The target is an adhesin from Bacillus, possibly a single domain of it.

Target sequence: MVITESAKQMLTRIIKEQNADGIRFYFAGQGCCGPQLGITLDAPEADDEIKVINGIQVAFDKRILNMTTDVTLDQQGGQLALLGGGDNGCC

Starting nanobody, numbered sequentially along the chain: QVQLQESGGGLVQPGGSLRLSCAASGSISGYLSLGWYRQAPGKQREQVATILGDEYTNYADSVKGRFTISRDNAKNTVYLQMNSLKPEDTAVYYCNASKNLQPPPEDQSWGQGTQVTVSS

Modelled complex:
């Protein structure tokens, strides 16, 4: 996973505002195109894989860790964007 | 989930201003993503403005420089200041909230909407 400098700047501000330690990629349920994921500021869970990426502490739910390997986390117009790793088909 | 209720819509002439309010049933201080969306008849709902955390705002290109989103955590309210209104801004405006930075659709809360009509 890659976190861009613009995403790092945004996340660093939000993490500080919310008095958090980092971000967590969580399993948000099974969708039509495969597992859905979300991003939160909650503390890591006991089974999470924890990494530091571009100075940001990132916790990964093990169920979705594989989906994040080739993903870039970017900031575009004040929003987070997940680039890459997409699936080609939907039900 | 928090319950949201919009107010402040109405009929206004082109070039006029409105301020929309979105009152939450509980504390919004833990809601990282707040926003305003709109839907005109026969069109898909579109993002108008969002705020992540306290300061990170994003606006649709069609409203940049005219609309301003803000949040007041003490009053549990989200605002949309709409200036220089155009007929194209006519729509039902919906408030949206989520506790997550990138939530799936089922983790979002929506208001019932308030009508804005810009007509001469």
């Amino acid at each position: 996973m890659v976190i861009t400098e613009s995403a790092k700047q945004m996340l660093t501000r939000i993490i500080k505002e919310q008095n958090a330690d980092g971000i967590r990629f969580y399993f948000a349920g099974q969708g039509c195109c495969g597992p859905q994921l979300g991003i939160t500021l909650d503390a890591p869970e006991a089974d999470d894989e924890i990494k530091v990426i571009n100075g940001i502490q990132v916790a990964f739910d093990k169920r979705i860790l594989n989906m994040t390997t080739d993903v870039t986390l970017d900031q575009q117009g004040g929003q987070l964007a997940l680039l890459g790793g997409g699936d080609n088909g939907c039900c | 989930q928090v319950q949201l209720q919009e107010s402040g819509g109405g009929l206004v002439q082109p070039g006029g201003s409105l301020r929309l309010s979105c009152a939450a049933s509980g504390s919004i201080s833990g809601y990282l993503s707040l926003g305003w969306y709109r839907q005109a008849p026969g069109k898909q709902r579109e993002q108008v403005a969002t705020i992540l955390g306290d300061e990170y705002t994003n606006y649709a290109d069609s409203v940049k420089g005219r609309f301003t989103i803000s949040r007041d955590n003490a009053k549990n309210t989200v605002y949309l200041q709409m200036n220089s209104l155009k007929p194209e801004d006519t729509a039902v405006y919906y408030c949206n909230a989520s506790k997550n930075l990138q939530p799936p659709p089922e983790d979002q809360s929506w208001g019932q909407g308030t009508q804005v009509t810009v007509s001469s």

All structures and binding outcomes here are computational predictions, and none has been measured.

The first design, Q102D in CDR3, scores below the starting nanobody, which remains the template, the best design so far. Gln102 packs against the target's Ile39 and shares a backbone hydrogen bond with it. Aspartate yields no reliable pose, so we can only infer that a charge is unwelcome beside this hydrophobic residue.

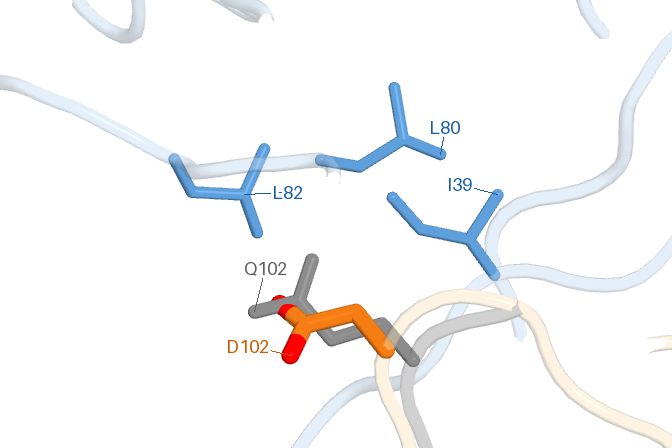
Q102D near target Ile39, Leu80 and Leu82, with the old side chain gray, the new one orange and target residues blue. Dashes in these pictures mark polar contacts in a single prediction; the text follows the consensus of the predictions, so the two can differ.

Y56E, in CDR2, is predicted to destabilize the complex. Tyr56 lies against Met10 and Arg13 on a target helix. Glutamate still touches Met10 and forms a salt bridge with Arg13, but the binder's Glu55 loses its own bridge to that arginine. The design apparently gives up a ring merely to relocate an ion pair.

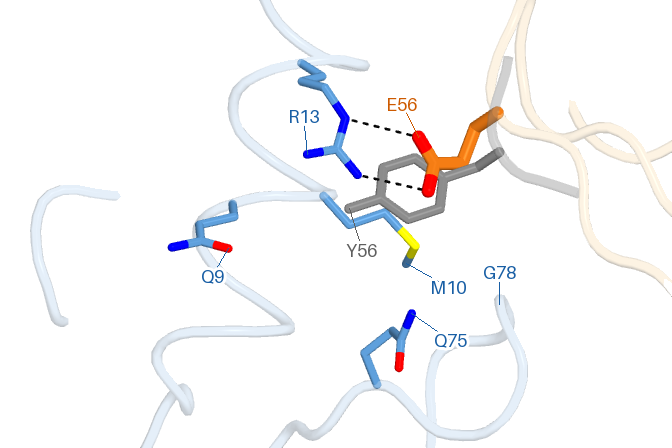
Y56E beside target Met10 and Arg13.

N100S, in CDR3, scores above the template and replaces it. Asn100 hydrogen bonds to the target's Tyr26 and Thr40. Serine stays against Tyr26 and bonds instead to the backbone of Ile39, which may let the loop settle better along that strand. Elsewhere, the binder's Glu55 exchanges its Arg13 salt bridge for a backbone hydrogen bond with Glu17, and Leu101 loses its packing on Ile39.

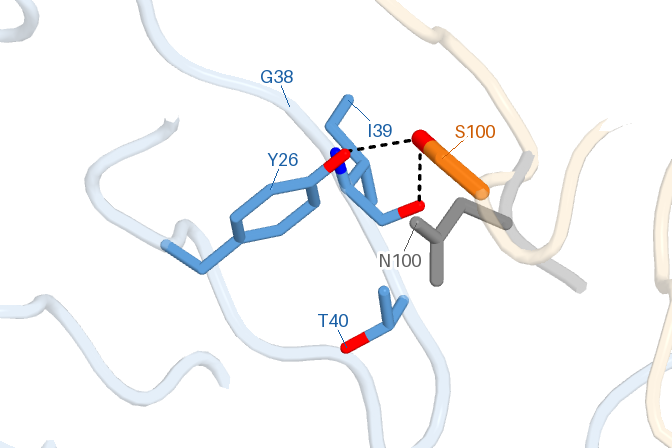
N100S with target Tyr26, Ile39 and Thr40.

D107T, also in CDR3, is computed to be unfavorable. Asp107 rests against the target's Tyr26 and hydrogen bonds to it, whereas threonine only grazes Ala28. A carboxylate is a good acceptor for a tyrosine hydroxyl, and losing that pairing probably explains the result.

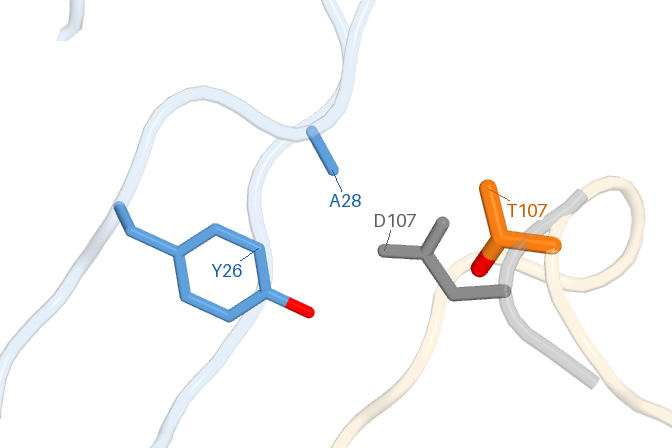
D107T near target Tyr26 and Ala28.

Y56R scores far below the template. Tyr56 covers the target's Met10, Arg13 and Gly78, and with arginine no dependable pose emerges. Removing the ring while placing a positive charge beside Arg13 is a plausible cause.

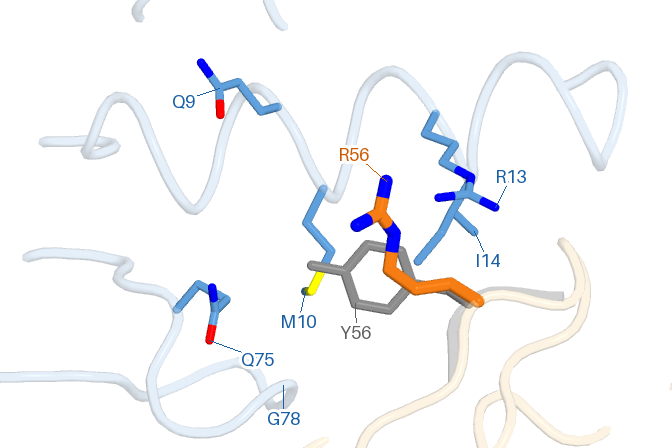
Y56R laid onto the earlier design's pose, near target Met10, Arg13 and Gly78.

D54S, in CDR2, is predicted to stabilize the complex and joins Ser100 in the template. Asp54 hydrogen bonds to the target's Gln18, but it also holds a negative charge close to Glu17. Serine keeps the backbone hydrogen bond with Glu17 and adds another bond to that residue, so a likely repulsion becomes an attraction. Gln18 now finds a backbone hydrogen bond with the binder's Ser29.

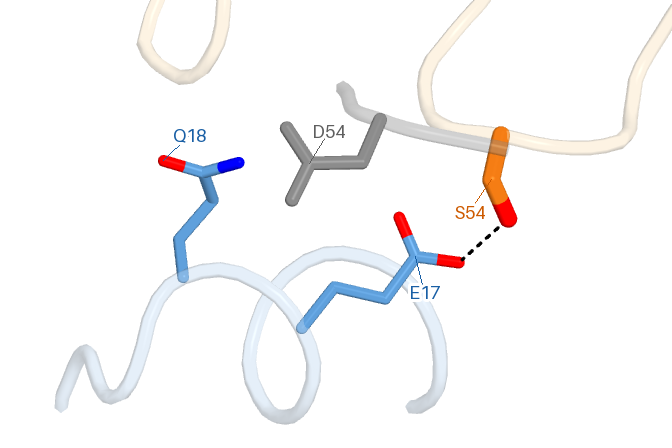
D54S beside target Glu17 and Gln18.

With N58R, in CDR2, the design scores below the template. Asn58 hydrogen bonds to the backbone of Gly77 in a target loop and lies against Gln79. Arginine retains only the Gln79 contact. Although the binder's Thr50 gains a hydrogen bond to Gln79, the short amide seems the better match for this loop.

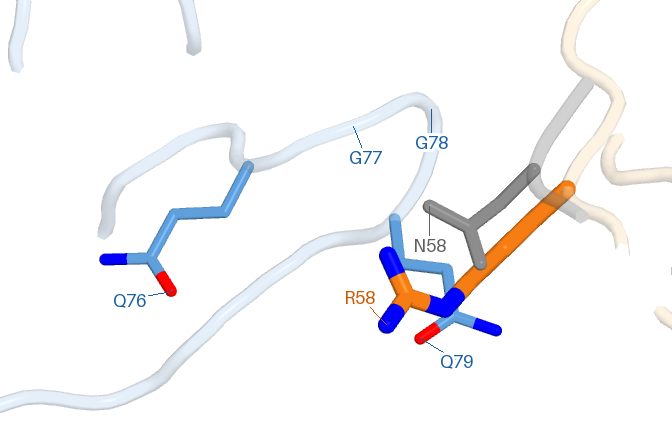
N58R beside target Gly77 and Gln79.

Q102F is computed to be unfavorable. Gln102 touches only Ile39, while phenylalanine also reaches the target's Leu73, Leu80, Ala81 and Leu82. Meanwhile the binder's Leu52 trades Met10 and Gln79 for Ile14, and Ser29 loses its bond to Gln18. These shifts may offset the gain, a reminder that more hydrophobic contact at one position need not improve the whole interface.

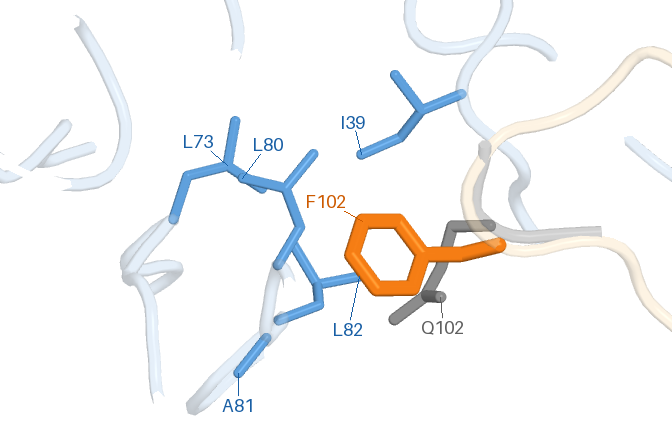
Q102F among target Ile39, Leu73, Leu80, Ala81 and Leu82.

S54T is predicted to destabilize the complex strongly. Threonine still hydrogen bonds to the target's Glu17 and now presses against it, but the backbone hydrogen bond made by Ser54 disappears, as does the packing of the binder's Glu55 on Arg13. The added methyl group may crowd the loop where it meets the helix.

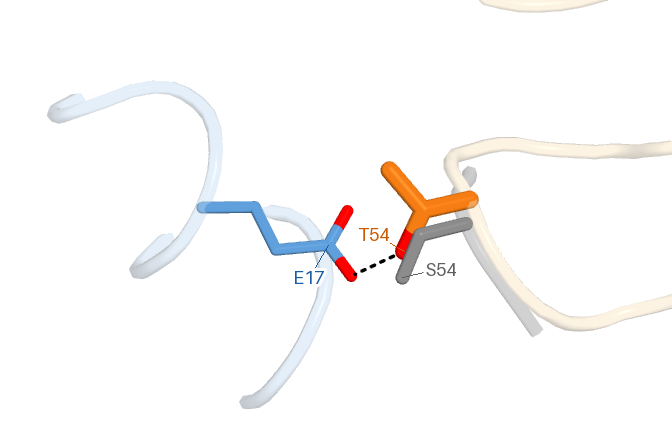
S54T against target Glu17.

T57S, in CDR2, scores below the template. Both side chains barely reach the target's Gly77 and Gly78, and the only other change is that the binder's Tyr56 gains contact with Ile14. The contacts do not explain this outcome.

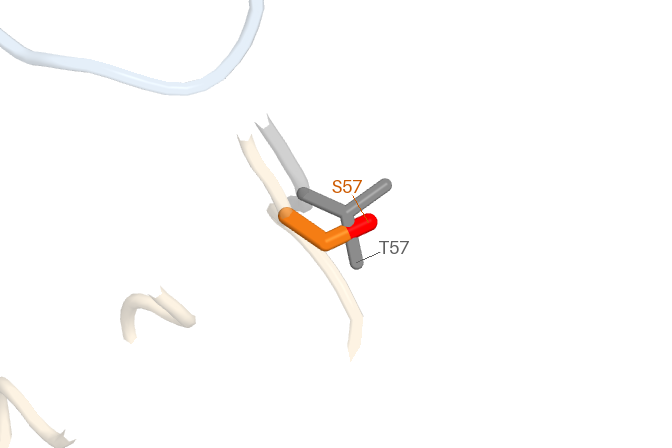
T57S, with no target residue close enough to be drawn.

For G53I, again in CDR2, the computed effect is highly unfavorable. Gly53 just brushes the target's Ile14 and Glu17, and the isoleucine design has no trustworthy pose. There may be no room for a branched side chain, or the loop may need a backbone conformation that only glycine adopts easily.

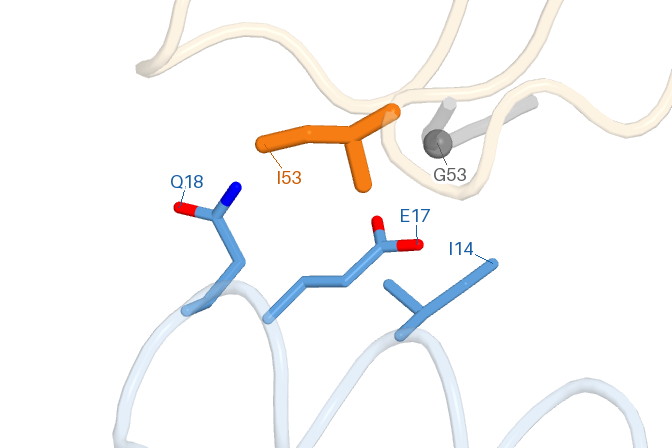
G53I laid onto the earlier design's pose, near target Ile14, Glu17 and Gln18.

Q102Y scores above the template and is carried forward. Tyrosine extends the glutamine's contact with Ile39 to the target's Leu37, Leu80 and Leu82, although the binder's Leu101 loses its packing on Ile39. Compare phenylalanine: tyrosine reaches Leu37 instead of Leu73 and Ala81, and leaves the CDR2 contacts intact. The placement of the ring therefore seems to matter, though no hydrogen bond appears for its hydroxyl.

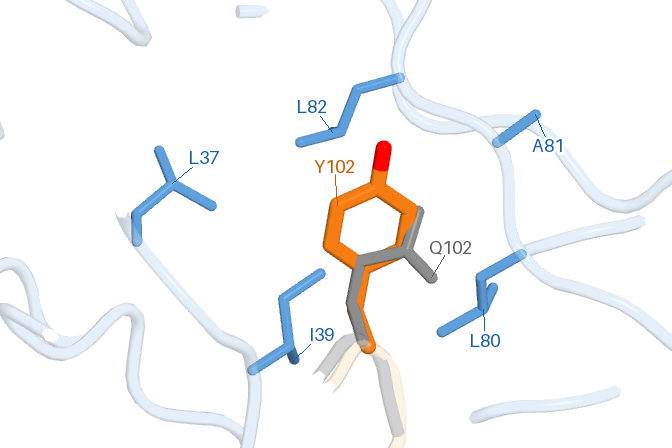
Q102Y among target Leu37, Ile39, Leu80 and Leu82.

L101I, in CDR3, is computed to be favorable, and the template takes it on. Leu101 touches the target's Ile14 and Leu80. Isoleucine keeps Leu80 and the backbone hydrogen bond with Ile39, and exchanges Ile14 for packing on Ile39 and Leu41. The binder's Leu52 takes up Ile14 and Leu80, while Pro104 reaches Leu37. Beta-branched residues suit strand-like backbones, and this one seems to let the hydrophobic groups fit together better.

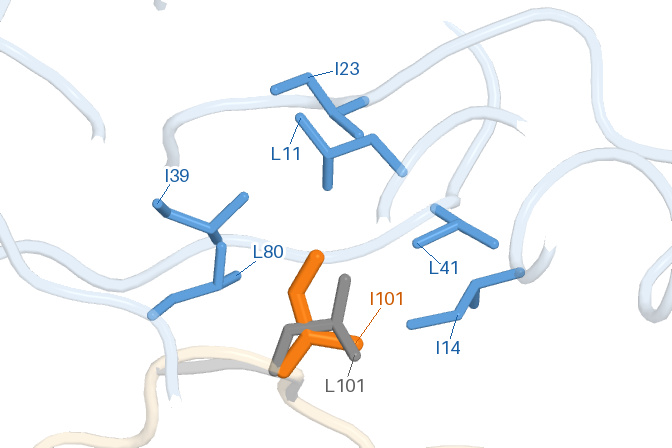
L101I among target Ile14, Ile39, Leu41 and Leu80.

The design with P104E, in CDR3, scores well below the template. Pro104 sits on the target's Ala28 and Leu37, and glutamate keeps only Ala28. The binder's Ile101 also loses Leu41, and Tyr102 loses Leu37. Proline probably both supplies a nonpolar surface and holds the loop in shape for its neighbors.

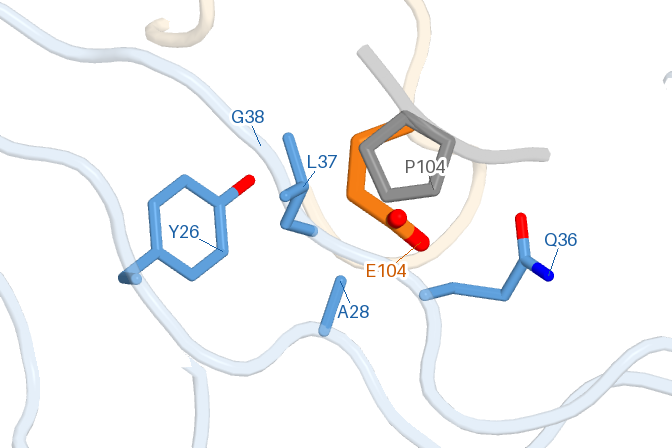
P104E near target Ala28 and Leu37.

Y56S is predicted to destabilize the complex markedly. Serine gives up the tyrosine's contacts with the target's Met10, Arg13 and Gly78 and lies against Glu17 instead. The binder's Leu52 also comes away from Met10, Ile14 and Leu80, suggesting that the ring anchors much of CDR2.

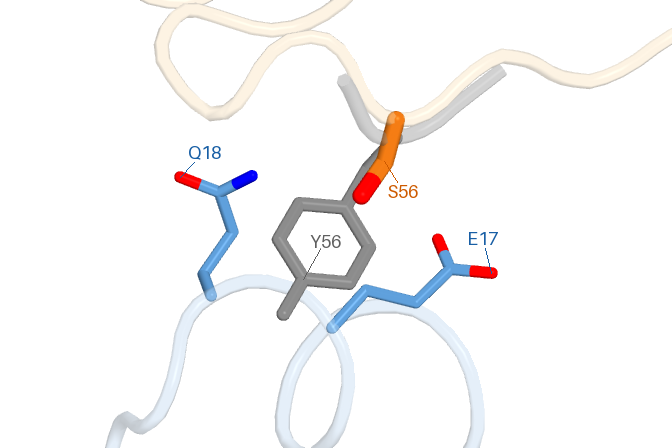
Y56S near target Glu17 and Gln18, with the old binder laid onto the new pose.

S100L is computed to be very unfavorable. Leucine packs against the target's Tyr26 and Thr40 but cannot make serine's hydrogen bond to the Ile39 backbone. Further along the binder, Pro104 loses Leu37 and Asp107 no longer packs on Tyr26. Together with asparagine, this suggests a site that prefers a small hydrogen bond donor.

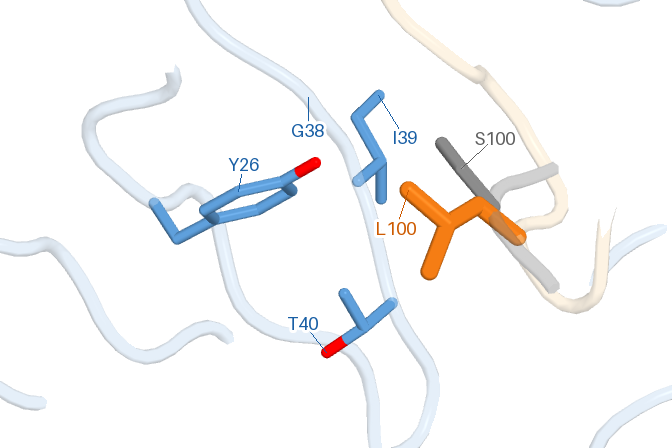
S100L with target Tyr26, Ile39 and Thr40.

Y56F scores about level with the template, which keeps its tyrosine. Phenylalanine preserves the contacts with the target's Met10, Arg13 and Gly78 and adds Ile14. Since glutamate, arginine and serine all fare worse here, the ring appears to be what counts, and the hydroxyl looks dispensable.

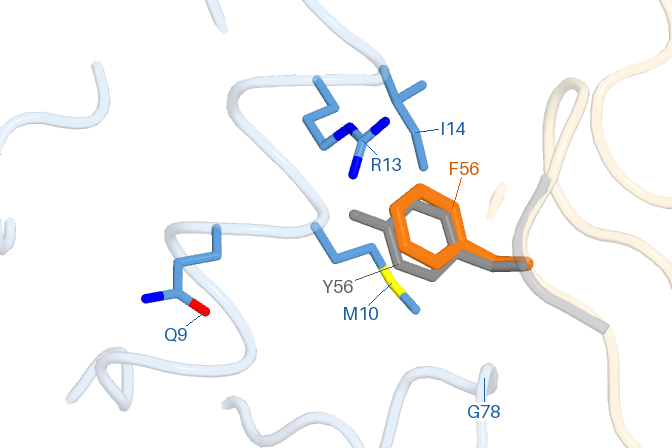
Y56F against target Met10, Arg13, Ile14 and Gly78.

Y102R scores far below the template. Arginine makes hydrogen bonds to the backbone of the target's Leu37 and Ile39 and still packs on Ile39 and Leu82, but it loses tyrosine's packing on Leu37 and Leu80. The binder's Ser100 also loses its bond to Ile39. As with aspartate, a charge seems poorly suited to this hydrophobic patch.

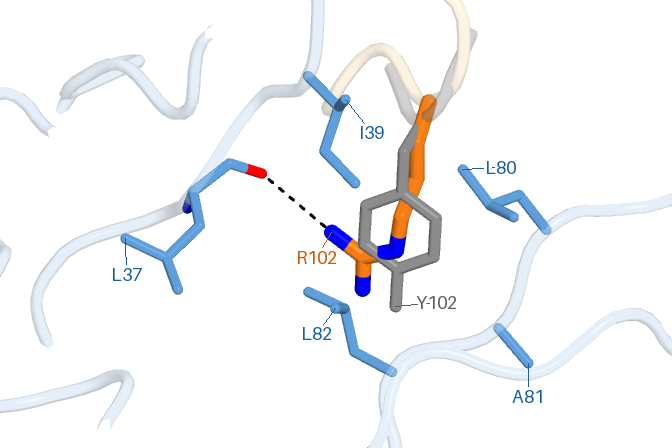
Y102R among target Leu37, Ile39, Leu80 and Leu82.

The best design overall carries D54S, N100S, L101I and Q102Y. It scores far above the starting nanobody, and its interface is predicted with confidence.

Final sequence: QVQLQESGGGLVQPGGSLRLSCAASGSISGYLSLGWYRQAPGKQREQVATILGSEYTNYADSVKGRFTISRDNAKNTVYLQMNSLKPEDTAVYYCNASKSIYPPPEDQSWGQGTQVTVSS

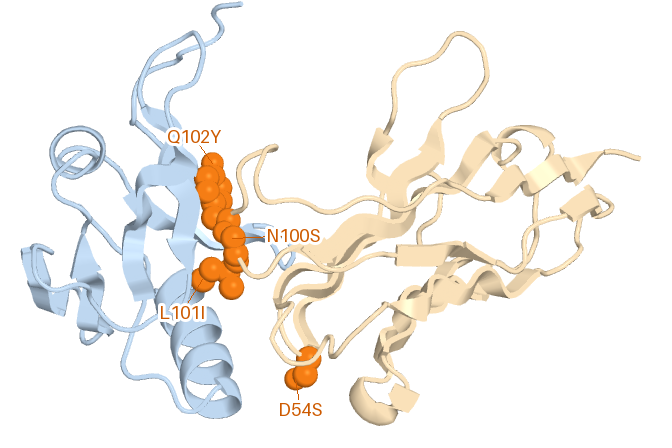
The final complex, with the target pale blue, the binder pale orange and the side chains that differ from the start as orange spheres.

The predictions favor a binder whose CDR3 lies along the target's Ile39 strand and covers the hydrophobic surface around it. Position 100 does best with a small donor for the Ile39 backbone, 101 with isoleucine against Ile39, Leu41 and Leu80, and 102 with tyrosine across Leu37, Ile39, Leu80 and Leu82, where phenylalanine is no substitute. Proline at 104 and an aspartate at 107 to partner Tyr26 complete this side.

In CDR2, the predictions favor an aromatic ring at 56 over the target's Met10 and Arg13, serine at 54 to hydrogen bond with Glu17, and asparagine at 58 for the Gly77 backbone, with Gly53 and Thr57 left alone. They argue against charged residues at 56, 102 and 104, an acid at 54, and added bulk at 53, 54, 58 or 100.